# Minibinder mutations against a Pseudomonas pyocin immunity protein

The target was a pyocin immunity protein from Pseudomonas.

Target sequence: MNQSIIDSWIERLGHPHASLVTLGHLQDIPLEVVFMGQESETATPQPGLELEFSTEPLILKCVHVNVIRTIPQDQPYQGTLPDRLQGLTTRKEVTEKFGLSPMSQPPLRMPTPLGDTGGWDVFAWENSNNVPTFVMFQYNTDLQVCDLAFFTEGI

Starting minibinder: GIEIEWRLKLKYLESKIYRDFVDMIMKEAEKTGDLEKMTEKLREVVEALKKANPDYRISLRIEKRKSYEDPNKLIVDVEISSRRIR

Predicted complex (target, then binder):
Amino acid sequence: MNQSIIDSWIERLGHPHASLVTLGHLQDIPLEVVFMGQESETATPQPGLELEFSTEPLILKCVHVNVIRTIPQDQPYQGTLPDRLQGLTTRKEVTEKFGLSPMSQPPLRMPTPLGDTGGWDVFAWENSNNVPTFVMFQYNTDLQVCDLAFFTEGI
Amino acid sequence: GIEIEWRLKLKYLESKIYRDFVDMIMKEAEKTGDLEKMTEKLREVVEALKKANPDYRISLRIEKRKSYEDPNKLIVDVEISSRRIR
Repeated sequence: MNQSIIDSWIERLGHPHASLVTLGHLQDIPLEVVFMGQESETATPQPGLELEFSTEPLILKCVHVNVIRTIPQDQPYQGTLPDRLQGLTTRKEVTEKFGLSPMSQPPLRMPTPLGDTGGWDVFAWENSNNVPTFVMFQYNTDLQVCDLAFFTEGI
Repeated sequence: GIEIEWRLKLKYLESKIYRDFVDMIMKEAEKTGDLEKMTEKLREVVEALKKANPDYRISLRIEKRKSYEDPNKLIVDVEISSRRIR
């Protein structure tokens, strides 16, 4: 049985961009630099899935998955999530499965049009490639999981 | 025209949703030229982050300058940064 594409990218955390292209996992197209001073470049292989690479060297450091549209221009990821996340839609359900988060942000109010947000929780994530990995669950105002990030560095 | 260059140094407070929202505010300001509305919204973002993260000092800096390469272009440098408070 095949893993989700998200699981496949999580296993590639810590891999060089050049290797991902050479092995045919990623198209050889220019990465985007979103902000000056952000030490990363990004690729979006499909809607709702963003790969963030460190600069010098270009190493996959974070896999972002949009679950629920929060910014009007977003398109949510439509594929399968990792099995460990199946059935988890709320902060309560995340807490019931993973326990209390050692690092979190409480709900906060942002200006319109974003408005109220539910904060986020970070947990350790066991990665088959032995790279230290974490998952962040971002919540919306209803405390539903709206965005995910899998990453290799501390927050 | 207006071009906005900005930095985000919120390593432990950063989320993609917040990053993308701030980027949306900047891009709207580039389109409309409304730097006052941009400044107001960015201050609200920073105040929200301060309230949610009392162990951090969070700063907003906005500086305007003319482009050396095109004197009819306004460059707006925006920086949002954080530092843990002892």

All structures, and every judgment of a mutation's effect on binding, were computed rather than measured.

## Round 1

The binder mutations I17→M and R19→F were together predicted to weaken binding and were dropped. In helix 1, M17 kept most of isoleucine's contacts but exchanged target D147 for T117. F19 lay against target V34 and F35, giving up arginine's salt bridge to target E50, which binder K16 took over. The backbone hydrogen bond between binder W6 and target M36 also disappeared. Either mutation could have been responsible.

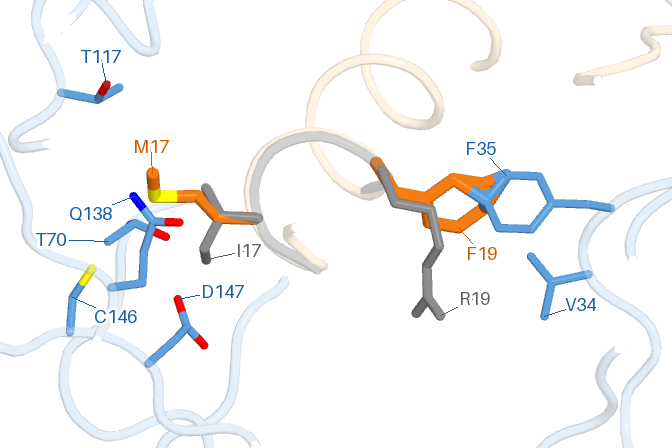
I17→M and R19→F, with old side chains in gray, new ones in orange, and target residues including V34, F35, T70 and Q138 in blue. Here and below, any dashes link polar atoms that lie close in one sampled model; the text follows the consensus of the predictions, so the two can differ.

## Round 2

Combining R7→N with A52→L had a large negative predicted effect, and neither was kept. Binder R7, in strand 1, had rested against target M36 and G37, and binder A52, in helix 2, against target Q105 and P106. The mutant could not be placed reliably on the target, so there were no new contacts to explain the result.

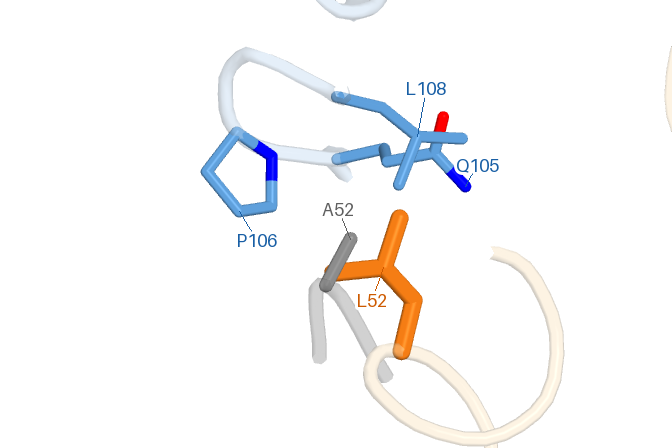
A52→L beside target Q105, P106 and L108.

## Round 3

With L13→M and Y18→F, predicted binding was reduced, so the starting sequence remained the working design. Binder loop position 13 only grazed the target with either side chain. In helix 1, Y18 had hydrogen-bonded to target Q105 and T117 and contacted L108 and M110, whereas F18 retained only M110. Removing the hydroxyl was a plausible cost, although it was not tested alone.

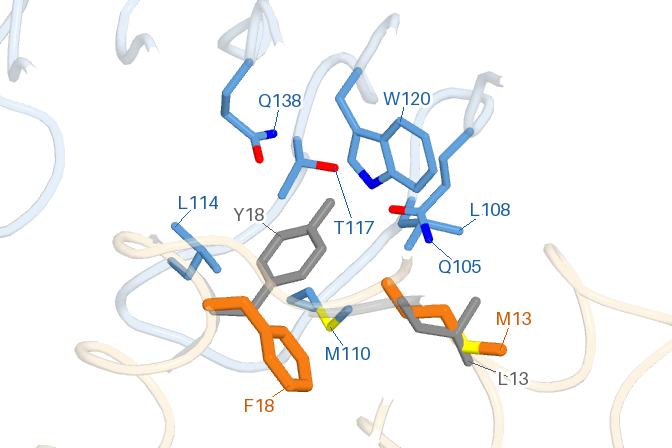
Y18→F and L13→M with target Q105, M110, T117 and W120.

## Round 4

Y18→V and N53→R were predicted to destabilize the complex and were discarded. The short valine reached only target M110 and could not make tyrosine's hydrogen bonds. R53, in a binder loop, merely brushed target M103, Q105 and W120, apparently offering little in return.

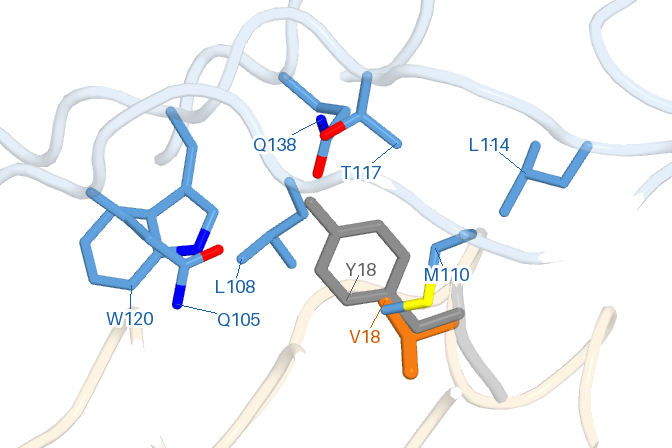
Y18→V among target Q105, L108, M110 and T117.

## Round 5

The single mutation L8→K was predicted to strengthen binding and entered the working design. Leucine at this strand 1 position had made no consistent target contact. Lysine lay along target F35 and Q38, and its backbone hydrogen-bonded to M36 and Q38. Binder K9 also reached target E39, and binder R19 gained a salt bridge to target E52. Since the new hydrogen bonds used the backbone, lysine probably helped indirectly, by letting the strand settle against this target loop.

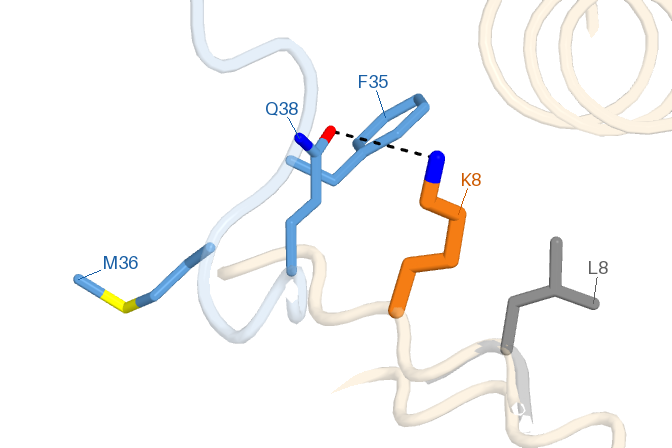
L8→K near target F35, M36 and Q38, with the old binder laid onto the new pose.

## Round 6

For K16→Q with K41→R, the predicted effect was negative, and both lysines stayed. Q16, in helix 1, hydrogen-bonded to target H64 but lost lysine's contact with E50 and salt bridge to D74. R41, in helix 2, preserved the hydrogen bond to the backbone of target T112. Losing a positive charge beside acidic target residues seemed the likelier cause, especially as binder R19 also lost its bridge to target E50.

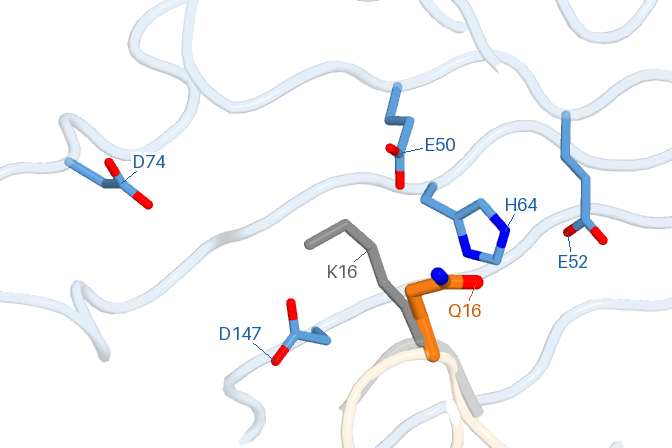
K16→Q with target E50, H64 and D74.

## Round 7

K11→Y left predicted binding essentially unchanged and was not adopted. Both side chains at this binder loop position only skimmed target E39, so the aromatic ring apparently found little surface to cover.

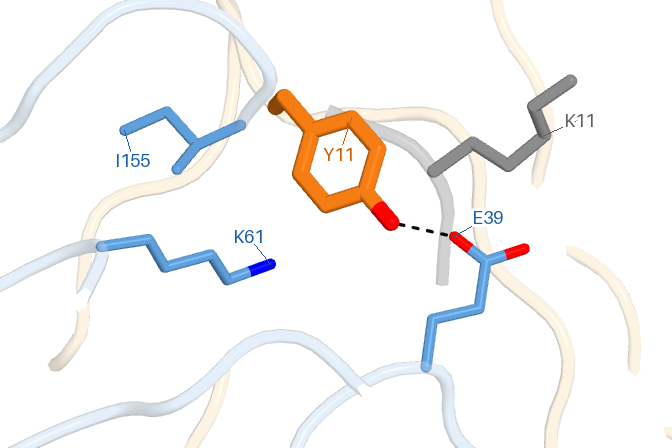
K11→Y near target E39, K61 and I155, with the old binder superposed on the new pose.

## Round 8

L10→D and F21→W were predicted to destabilize the complex severely and were rejected. Binder loop position 10 had little target contact before or after. In helix 1, F21 had fitted against the target loop from P111 to L114, but the larger tryptophan met M110, L114 and T117 instead. Binder I17 lost its contact with target L114, and binder Y18 lost its M110 contact and T117 hydrogen bond. This suggested crowding by the indole, though the new aspartate may have contributed.

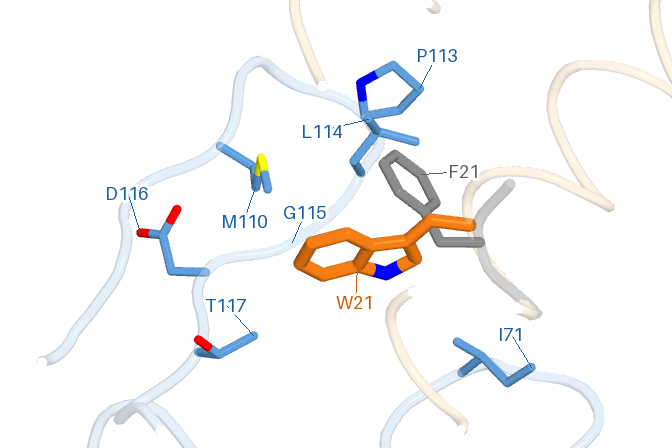
F21→W beside target M110, P113, L114 and T117.

## Round 9

After E14→N and Y18→M, predicted binding was about the same, and the working design was retained. N14, in a binder loop, added target C62 to an existing contact with F151. M18 touched only target M110, without tyrosine's hydrogen bonds. However, binder Y12 now hydrogen-bonded to target Q105, and binder L13 met target W120. These gains may have offset the loss of tyrosine.

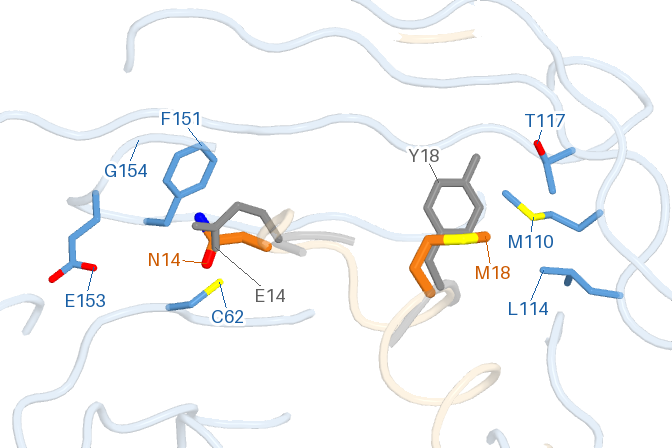
Y18→M and E14→N with target C62, M110, T117 and F151.

## Round 10

On its own, I17→E was predicted to weaken binding and was not kept. Isoleucine had sat among target T70, L114, Q138 and D147, whereas glutamate contacted only L114 and T117. A carboxylate was probably a poor match for a partly nonpolar site bordered by the acidic D147.

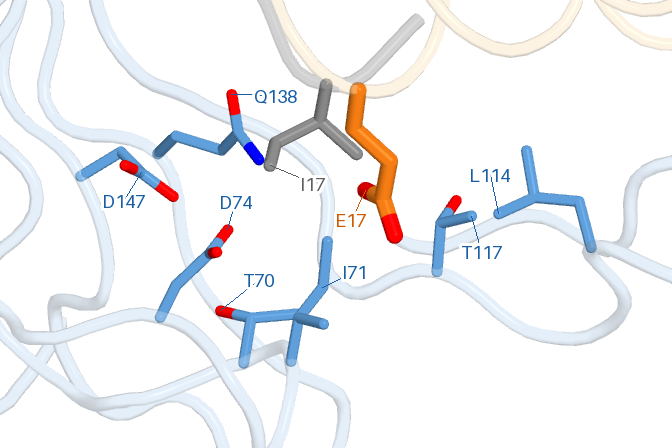
I17→E among target T70, L114, Q138 and D147.

## Round 11

K8→I had a negative predicted effect, so lysine remained. Isoleucine still touched target F35, but the Q38 contact and the backbone hydrogen bonds to M36 and Q38 were gone. Both leucine and isoleucine had now fared worse than lysine, suggesting that a branched hydrophobic side chain here did less to support pairing with the target loop.

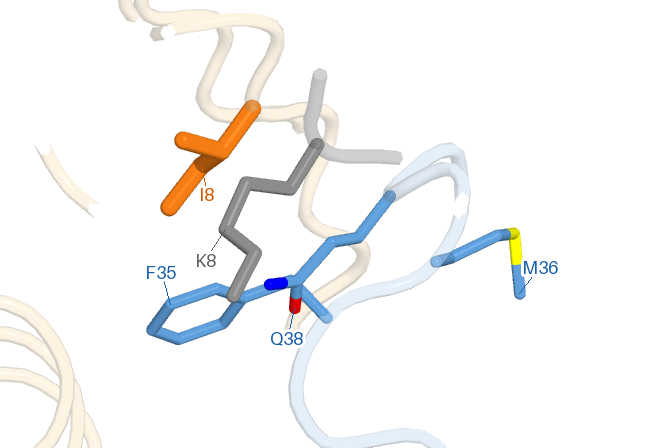
K8→I next to target F35, M36 and Q38.

## Round 12

E14→W and D23→Y together improved predicted binding, and both were carried forward. In helix 1, D23 had contacted only target F35, while Y23 covered V34 and F35 and hydrogen-bonded to Q38. W14 lost glutamate's contact with target F151 and only grazed W120, M136 and I155.

Strand 1 also rearranged its contacts: binder I4 reached target F35 and binder W6 gained a backbone hydrogen bond to target Q38, while binder K8 let go of target F35 and M36. Tyrosine's ring and hydroxyl looked well suited to this mixed hydrophobic and polar patch, but neither mutation was tested separately.

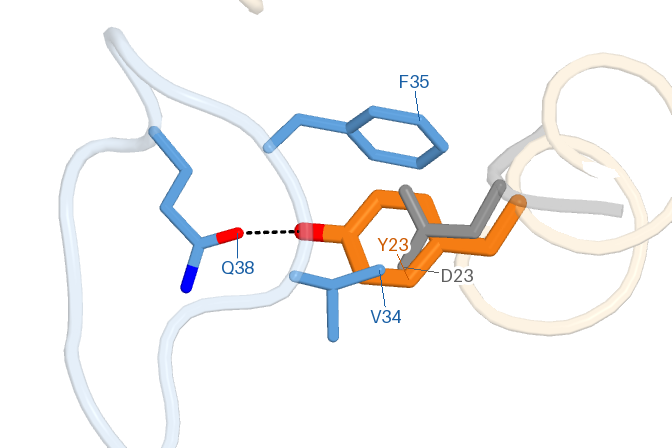
D23→Y with target V34, F35 and Q38.

## Round 13

Y18→V, this time alone, reduced predicted binding and was dropped. In the working design, tyrosine hydrogen-bonded to target Q105 and lay against L108, M110 and W120. Valine kept only M110. This isolated the cost of valine, which probably came from its shorter reach and lack of a polar group.

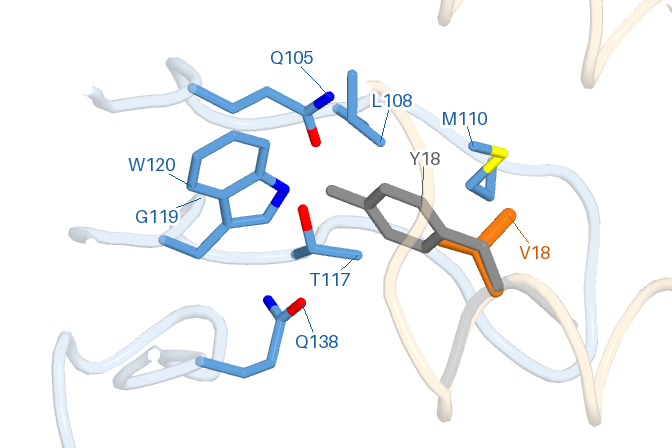
Y18→V beside target Q105, L108, M110 and W120.

## Round 14

The predicted effect of V78→I was neutral, and valine stayed. Neither residue at this position in binder strand 3 made persistent contact with the target, consistent with a conservative change outside the interface.

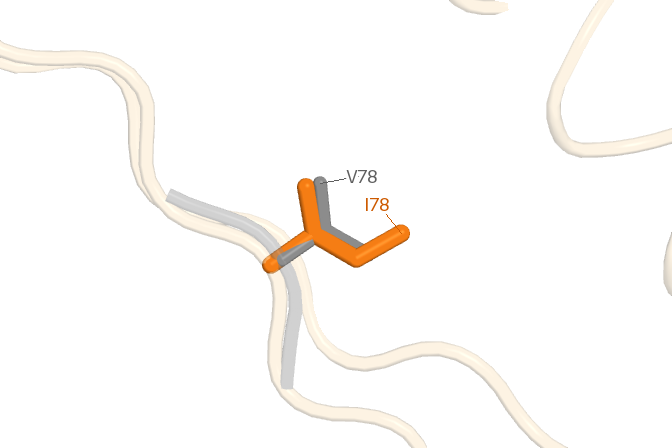
V78→I, with no target residue close enough to be drawn.

## Round 15

K16→F with I17→V was predicted to weaken binding greatly, and the pair was rejected. F16 left target E50 and spread over C62, H64, M136, A149, F151 and I155, while the smaller V17 lost target T70 and D147. Binder E5 and W6 also lost interactions with target M36. The broad new hydrophobic contact did not rescue the pair, perhaps because it came at the expense of the existing fit.

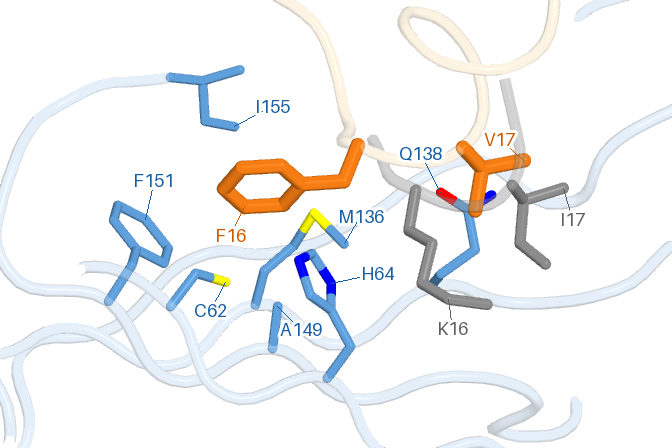
K16→F and I17→V with target H64, M136, Q138 and F151.

## Round 16

M26→F sharply reduced predicted binding and was discarded. Both side chains at this helix 1 position contacted target F35, so the local contacts did not explain the drop. Elsewhere, binder W6 and Y12 lost backbone hydrogen bonds to target Q38 and I155, respectively, and binder K8 lost a salt bridge to target E39. The rigid ring may have displaced neighbours that flexible methionine accommodated.

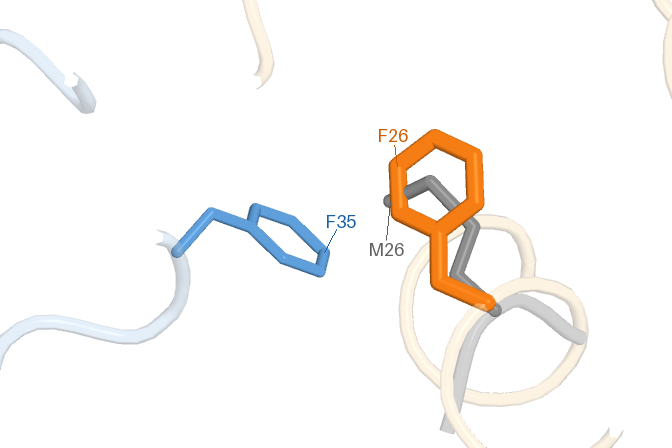
M26→F beside target F35.

## Round 17

K8→R and Y23→R were predicted to destabilize the complex, leaving the working design as it was. R8 touched target F35 instead of forming lysine's salt bridge to E39. R23 stayed against target V34 and F35 and gained a salt bridge to E32, but lost the hydrogen bond to Q38. Binder W6 also lost its backbone bonds to target M36 and Q38, which may have outweighed the new charge pair.

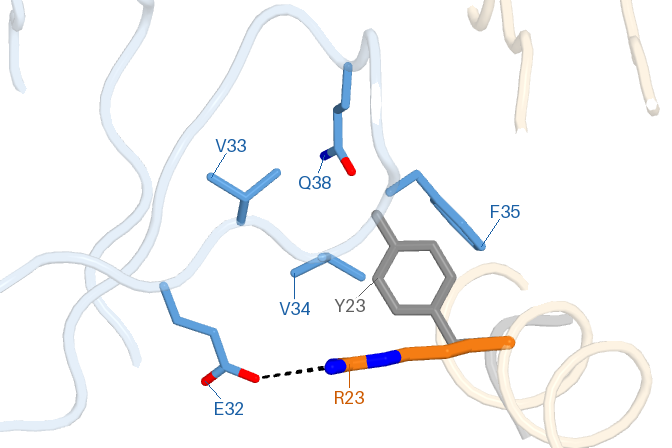
Y23→R with target E32, V34, F35 and Q38.

## Round 18

For W6→S with F21→Y, the predicted effect was strongly negative, and neither was adopted. S6 still touched target F35 but lacked tryptophan's backbone hydrogen bonds to M36 and Q38. Y21 remained on the target's P111–L114 loop and hydrogen-bonded to the backbone of P111 and T112, while losing I71. Loosening of strand 1 was a plausible cause, though a penalty from tyrosine could not be excluded.

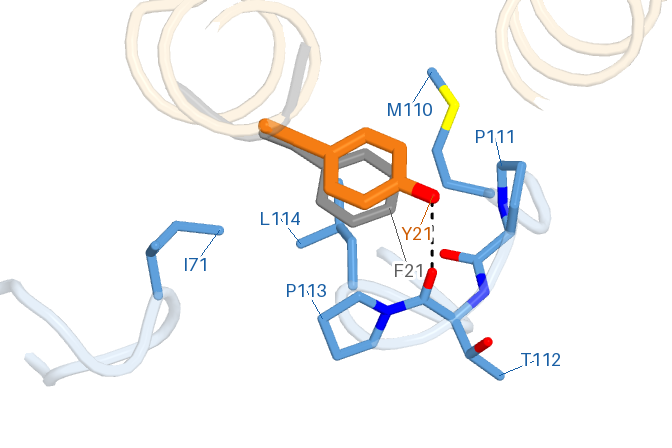
F21→Y near target I71, P111, T112, P113 and L114.

## The resulting design

The best design carried L8→K, E14→W and D23→Y. Its predicted binding was much improved over the start, and its interface was modelled with confidence.

Final sequence: GIEIEWRKKLKYLWSKIYRDFVYMIMKEAEKTGDLEKMTEKLREVVEALKKANPDYRISLRIEKRKSYEDPNKLIVDVEISSRRIR

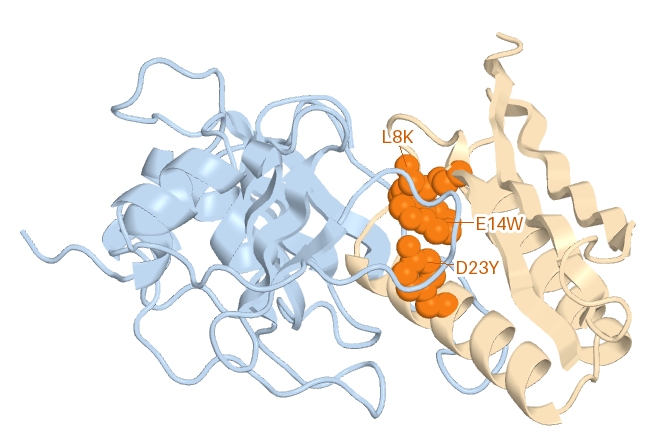
The whole final complex, with the target in pale blue, the binder in pale orange and side chains that differ from the start as orange spheres.

## What the predictions favored

At the target's V34–E39 loop, the predictions favored backbone pairing with binder strand 1, with tryptophan at position 6 and lysine rather than leucine or isoleucine at 8. Next to target F35, they favored flexible methionine at binder position 26 and, in combination with W14, tyrosine at 23.

Along the rest of binder helix 1, the preferred designs kept positive K16 and R19 near target E50, hydrophobic I17 against target L114, and F21 on the target's P111–L114 loop. Binder position 18 was best left as tyrosine, reaching both target Q105 and M110, although methionine was tolerated alongside E14→N.

The predictions argued against an acid at binder position 17, valine at 18 and phenylalanine at 26. Less certainly, because the evidence came from paired mutations, they disfavored enlarging F21, shrinking W6 or removing the charge at 16 or 19. New side-chain contacts generally did not pay when strand 1 lost its backbone pairing with the target.